A binder for this site on the SpoIIAA-like protein from Ohtaekwangia faced a mixed chemical problem: covering leucine, isoleucine and valine side chains while accommodating the charged and polar groups beside them. All structures and binding effects described here were computed rather than measured, and should be read as predictions.

Target sequence: MEIYYDQDYVVVYYSAEANAVVMRWKAASTSEEYRAALNVLLAAIEHFKTGKVIADTTHLGTIHPDDQAWSVTEWTLKAISAGYSHLAIVLPTEVFTKMSVEETMGQVTEILRFSYFEGMDAAIVWIKQQ

Starting minibinder, 80 residues: VSQQTIYNFAKNGGAFIQEQADKAPSPEKRQAKLDLLGRAKRAKARVVGVFESGASPEEDERASKAFLRELKDIMIRVGQ

In silico complex, binder last:
């Protein structure tokens, strides 16, 4: 595990086992903190030369709609050009449990391959297979 | 995926490709990125045309998926 960025609200590190950048939210963040963390994630993708990401959003909380729109479109396109290819999203159990089978299988977005998981162990297994 | 999300992808994709063309280190690389911008603009025109035609939700979804597939390929090539 190689720590790249460590704050009270988020940690970003490289997992050699998974060949993935891991972003784990520790607490809710402001808009400035959220966007800074994603820009760090982009820099980590470039630095470690991997397109595989695990995002643990267990403690992320609510994201302002403007920040969500920014991350889904503008940030994601930049990240794809930098090599971003796969996202494993770890959700709080209560959120994951309420998702339908159709939502968990997802509409495979044509822009990015991603899937949802209840815990880090399942996310790691999946991302290693990509 | 909402139509607004598709418009946002098209807007942000075009802006990013233009920025990368402006930063390109040679006339040849600049032109390659401008060609990708042209592809993105044509893809946007196709999906917007479907939205404005009053097509069914199913046709809108098919057009959106086709647009996103094309945009993904464009963005990968922009990074090369």
């Amino acid at each position: 595990m190689e720590i790249y960025y460590d704050q009270d609200y988020v940690v970003v590190y490289y997992s050699a086992e998974a060949n993935a950048v891991v972003m784990r939210w520790k607490a809710a963040s402001t808009s400035e903190e959220y966007r800074a963390a994603l820009n760090v994630l982009l820099a980590a993708i470039e630095h470690f030369k991997t397109g595989k990401v695990i995002a643990d959003t267990t403690h992320l909380g609510t994201i302002h709609p403007d920040d969500q729109a920014w991350s889904v479109t503008e940030w994601t396109l930049k990240a794809i050009s930098a090599g971003y290819s796969h996202l494993a999203i770890v959700l709080p159990t209560e959120v994951f449990t309420k998702m339908s089978v159709e939502e968990t299988m997802g509409q495979v977005t044509e822009i990015l391959r991603f899937s949802y998981f209840e815990g880090m162990d399942a996310a790691i297994v999946w991302i290693k297979q990509q | 995926v909402s139509q607004q999300t598709i418009y946002n992808f098209a807007k942000n994709g075009g802006a990013f490709i233009q920025e990368q063309a402006d930063k390109a280190p040679s006339p040849e690389k600049r032109q390659a990125k401008l060609d990708l911008l042209g592809r993105a603009k044509r893809a946007k025109a196709r999906v917007v045309g479907v939205f404005e035609s009053g097509a069914s939700p199913e046709e809108d979804e098919r057009a959106s998926k086709a647009f996103l597939r094309e945009l993904k390929d464009i963005m990968i090539r922009v990074g090369q």

The site comprised helical stretches of the target, at Val72 to Ser81 and Gly106 to Val108, and the loop residues Glu110 and Ile111. The binder met it with helices 1 and 3. Each mutant was made from the best design so far and compared with it, and substitutions were carried forward only where stated.

## Mutant 1: position 65

With proline in place of Lys65, the binder was predicted to hold the target far more loosely. The lysine had rested against target Glu110, whereas the mutant had no reliable bound arrangement. Proline lacks the backbone hydrogen that helices use for bonding, so it probably disturbed helix 3.

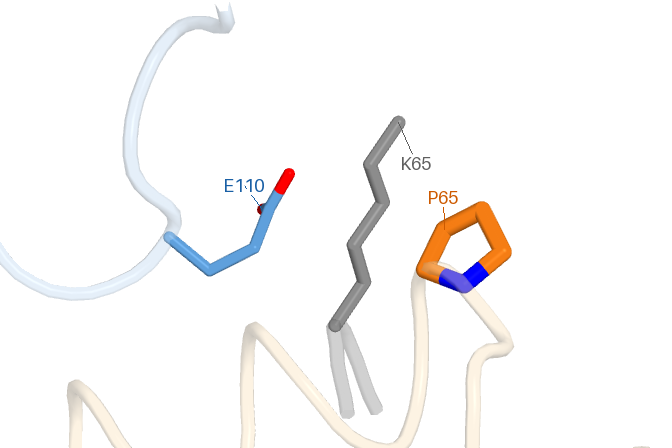
Proline in place of Lys65 near target Glu110, overlaid on the earlier pose, with the old side chain gray, the new one orange and the target residue blue. Throughout, dashed lines are the polar contacts of just the one model drawn; only those that persist from model to model count as bonds in the text.

## Mutant 2: position 16

When methionine in place of Phe16 was modeled, the complex was greatly destabilized. The ring on helix 1 had lain against target Lys78 and Ser81, while methionine touched Leu77 and Lys78. Binder Met75 also traded contact with target Ile80 for a backbone hydrogen bond to Ser81. A flexible chain may have covered this surface less well than a flat ring.

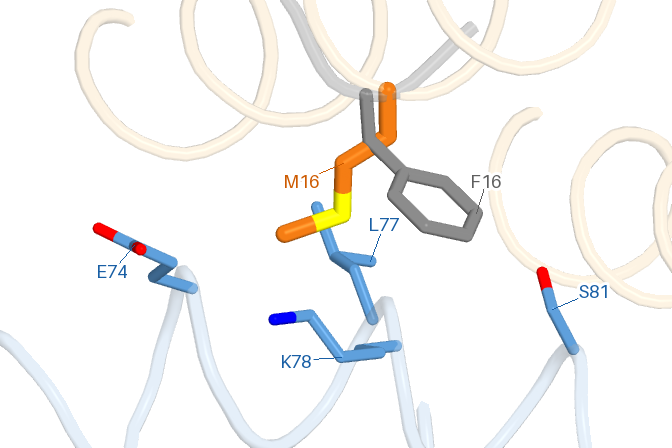
Methionine in place of Phe16, with target Glu74, Leu77, Lys78 and Ser81.

## Mutant 3: position 65

Given methionine in place of Lys65, the binder was expected to bind about as before. Methionine kept the contact with target Glu110, suggesting that a positive charge was dispensable here.

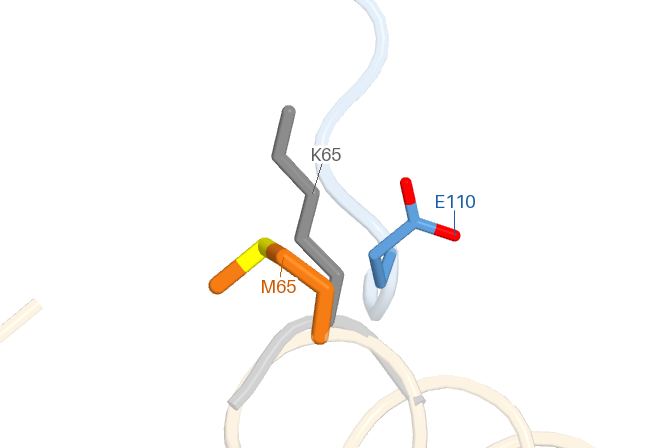
Methionine in place of Lys65, beside target Glu110.

## Mutant 4: positions 3 and 38

Lysine in place of Gln3, together with alanine in place of Gly38, pushed predicted binding upward. Neither position, in helices 1 and 2 respectively, touched the target steadily before or after, but binder Asn12 gained packing against target Thr73 and a hydrogen bond to its backbone. Alanine may have steadied helix 2, though neither substitution was tested alone. Both were carried forward.

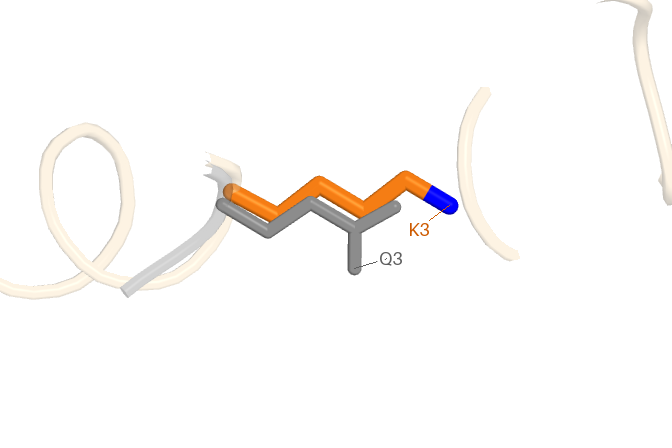
Lysine in place of Gln3, with no target residue close enough to draw.

## Mutant 5: position 14

Isoleucine in place of Gly14 improved predicted affinity and was carried forward. Neither residue made lasting contact with the target. Elsewhere, binder Thr5 gained a hydrogen bond to target Gln107, and binder Leu71 lost contact with target Ile111. Replacing a flexible glycine may have helped indirectly by firming up helix 1.

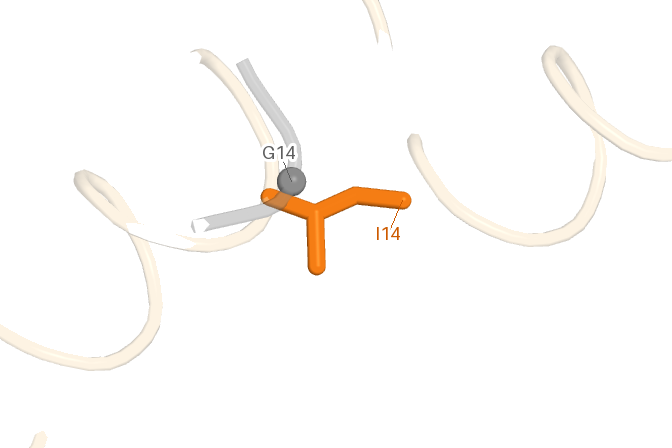
Isoleucine in place of Gly14, with no target residue near enough to show.

## Mutant 6: position 16

The mutant with tyrosine in place of Phe16 showed essentially no change in computed affinity. Tyrosine kept target Lys78 but lost Ser81, and binder Met75 made the same trade as in mutant 2. Those shared changes therefore seemed unlikely to explain methionine's penalty, which pointed to the aromatic ring as what mattered.

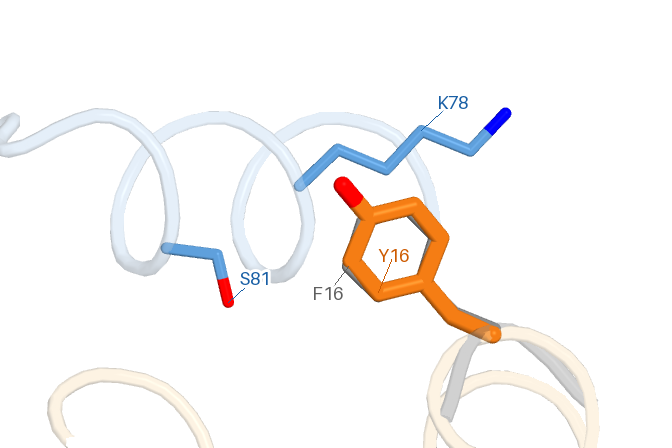
Tyrosine in place of Phe16, with target Lys78 and Ser81.

## Mutant 7: position 66

With glutamate in place of Ala66, the modeled binder held on about as tightly as the best design so far. This helix 3 position made no steady target contact with either side chain.

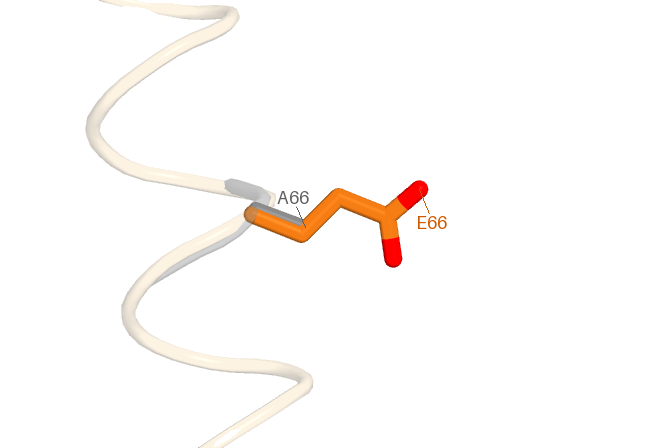
Glutamate in place of Ala66, with no target residue within drawing range.

## Mutant 8: positions 69 and 72

When asparagine in place of Arg69 and phenylalanine in place of Lys72 were modeled, the complex was strongly destabilized. Arginine's salt bridge to target Glu110 gave way to a hydrogen bond with that residue's backbone and contact with Thr109. Lysine had touched target Ile111, and phenylalanine also reached Leu77, Ile80, Thr109 and Leu112. Meanwhile, binder Val1 and Thr5 lost target Gln107, and binder Phe9 lost Ile111. Broader packing by helix 3 apparently did not offset these losses, though the two substitutions' effects could not be separated.

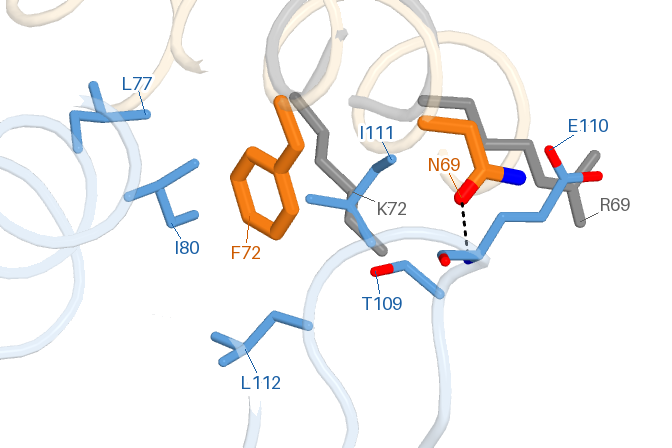
Asparagine in place of Arg69 and phenylalanine in place of Lys72, with target Leu77, Ile80 and Thr109 to Leu112.

## Mutant 9: position 68

Carrying aspartate in place of Leu68, the binder was predicted to bind far less readily. Both side chains lay against target Glu110 and Ile111, so the likely cost was a negative charge beside another acid and a hydrophobic group. The binder also lost its contacts with target Gln107 and its hydrogen bond to the Thr73 backbone.

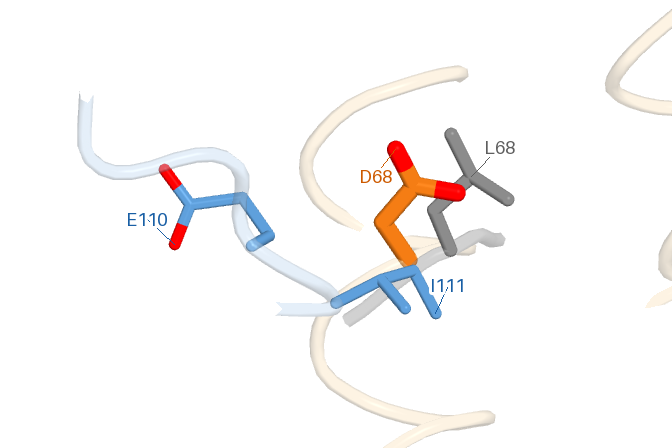
Aspartate in place of Leu68, with target Glu110 and Ile111.

## Mutant 10: positions 12 and 68

Histidine in place of Asn12, with tryptophan in place of Leu68, pushed computed binding downward. Histidine kept target Glu74 but lost asparagine's hydrogen bonds and packing with Thr73, while tryptophan still met Glu110 and Ile111. Binder Lys65 gained a salt bridge to Glu110, but binder Asn8 left Thr73 and the Gln107 contacts disappeared. Lost hydrogen bonding, added bulk or both could have been responsible.

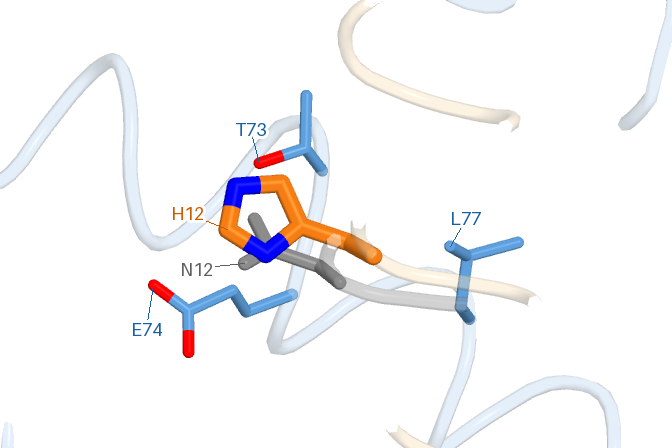
Histidine in place of Asn12, with target Thr73, Glu74 and Leu77.

## Mutant 11: positions 68 and 72

Tyrosine in place of Leu68 and isoleucine in place of Lys72 sharply weakened predicted affinity. Both original residues had touched target Ile111, but the mutant could not be placed reliably, leaving no new contacts to explain the result.

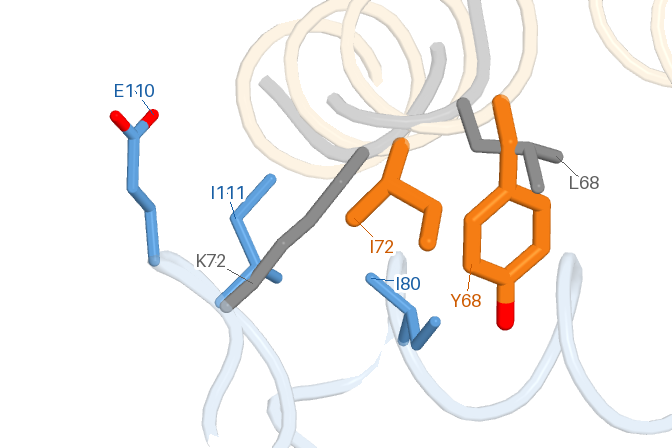
Tyrosine in place of Leu68 and isoleucine in place of Lys72, with target Ile80, Glu110 and Ile111.

## Mutant 12: position 65

The mutant with arginine in place of Lys65 showed no appreciable change in predicted affinity. Arginine leaned on target Glu110 as lysine and methionine had, suggesting that several long, helix-compatible side chains could serve.

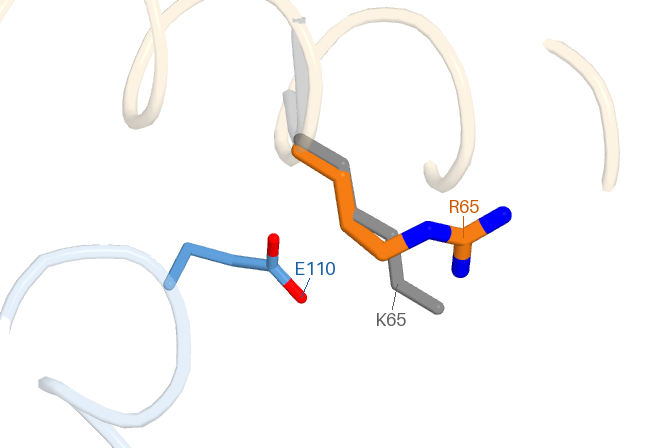
Arginine in place of Lys65, beside target Glu110.

## Mutant 13: positions 16 and 71

With tyrosine in place of Phe16 and arginine in place of Leu71, the binder was expected to hold on far more loosely. No dependable pose emerged. Since tyrosine alone had been tolerated, arginine was the likely cause, bringing a charge where leucine had made hydrophobic contact with target Leu77.

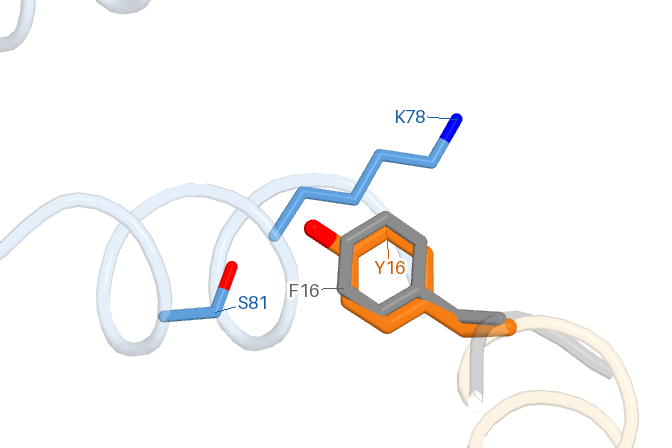
Tyrosine in place of Phe16, overlaid on the earlier pose, with target Lys78 and Ser81.

## Mutant 14: positions 1 and 8

When glutamine was modeled in place of both Val1 and Asn8, the complex was about as stable as before. Binder Gln8 preserved the contact with target Thr73. At the binder's tip, Gln1 only grazed target Gln107, where valine had packed, and binder Thr5 lost its hydrogen bond there. The Gln107 contacts thus appeared dispensable.

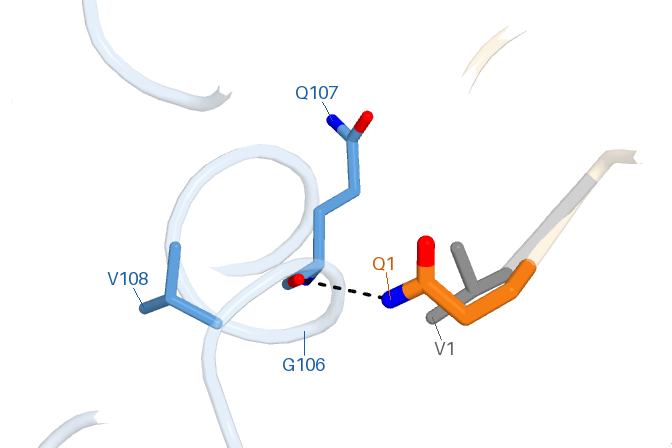
Glutamine in place of Val1, with target Gly106, Gln107 and Val108.

## Mutant 15: position 72

Given leucine in place of Lys72, the binder was predicted to bind much less readily. Lysine had lain against target Ile111, but leucine found no steady partner and the pose shifted. Binder Phe9 lost Ile111, and the Gln107 contacts went too. Lysine's reach or charged tip may have helped set the binder's orientation.

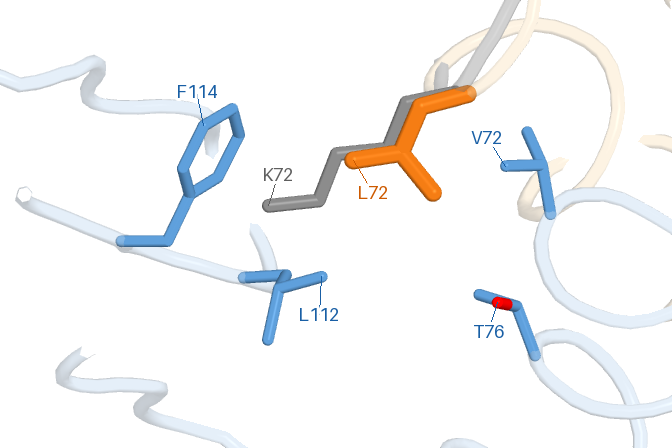
Leucine in place of Lys72, with the old binder overlaid on the new pose near target Val72, Thr76, Leu112 and Phe114.

## Mutant 16: position 76

Methionine in place of Ile76 moved predicted binding neither up nor down to any clear degree. Both side chains merely brushed target Ile80, consistent with a position at the interface's edge.

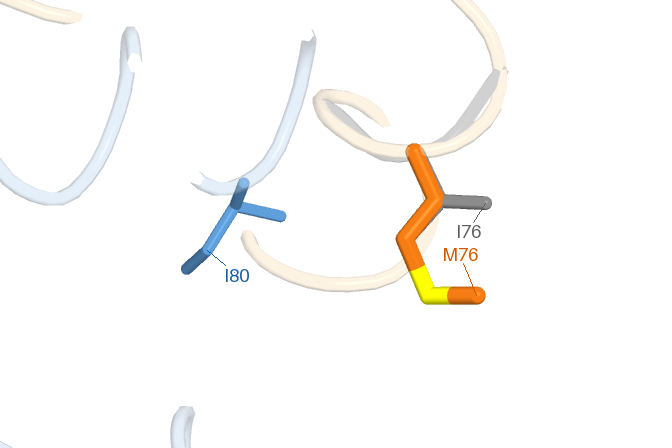
Methionine in place of Ile76, near target Ile80.

## Mutant 17: position 68

Methionine in place of Leu68 left computed affinity about as it was. It retained the contacts with target Glu110 and Ile111 and, unlike aspartate, was nonpolar, which probably made it an adequate stand-in.

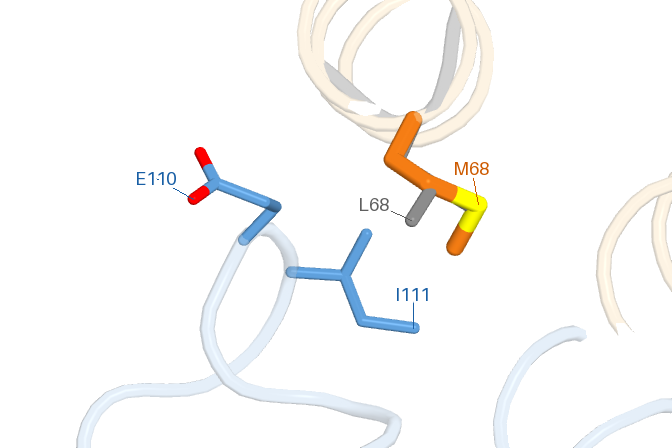
Methionine in place of Leu68, with target Glu110 and Ile111.

## Mutant 18: positions 75 and 79

The mutant with lysine in place of Met75 and threonine in place of Gly79 showed a large loss in predicted affinity. Methionine had covered target Leu77 and Ile80, glycine had skimmed Ser81, and the mutant had no trustworthy placement. Charge on a hydrophobic patch or crowding near Ser81 could have contributed.

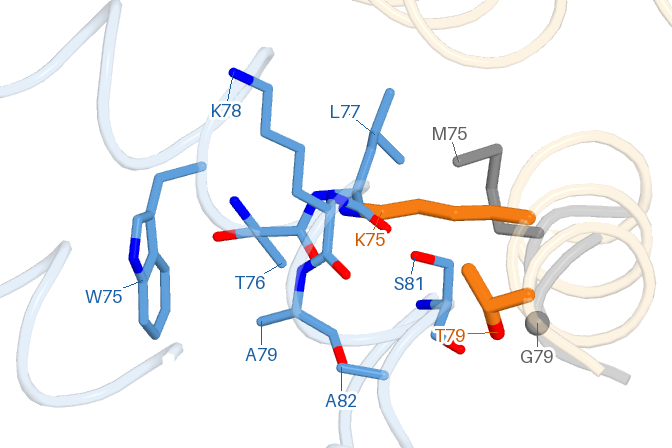
Lysine in place of Met75 and threonine in place of Gly79, overlaid on the earlier pose, with target Trp75 to Ala82.

## The final design

The best design overall was mutant 5, predicted to bind far better than the start. It carried lysine in place of Gln3, isoleucine in place of Gly14 and alanine in place of Gly38.

Final sequence: VSKQTIYNFAKNGIAFIQEQADKAPSPEKRQAKLDLLARAKRAKARVVGVFESGASPEEDERASKAFLRELKDIMIRVGQ

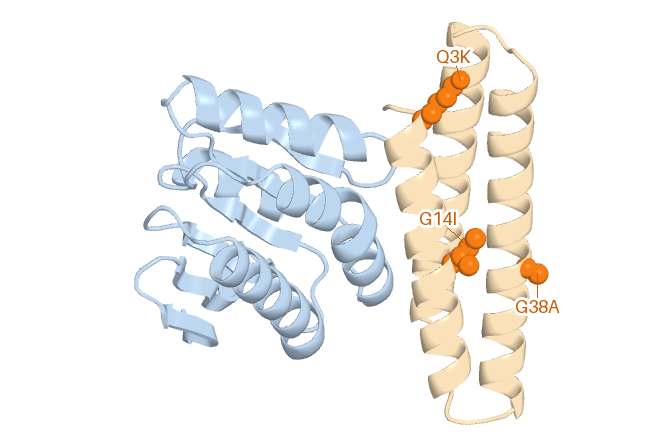
The whole final complex, with the target pale blue, the binder pale orange and the side chains that differ from the start as orange spheres.

## What the target wanted

The predictions favored keeping the starting interface and changing residues outside it. Both gains included replacing a helical glycine, possibly stiffening the binder. Binder Phe9, Leu68, Leu71 and Met75 covered the hydrophobic surface around target Leu77, Ile80 and Ile111, while binder Asn12 hydrogen-bonded to target Thr73 and binder Arg69 formed a salt bridge with target Glu110. Of these binder residues, only Leu68 was changed alone, and Phe9 was never varied.

On the binder, the models preferred an aromatic ring at 16, leucine or methionine at 68 and lysine at 72, and accepted lysine, arginine or methionine at 65. They disfavored proline at 65, aspartate at 68, hydrophobic replacements for Lys72 and, judging from paired substitutions, positive charge at 71 or 75.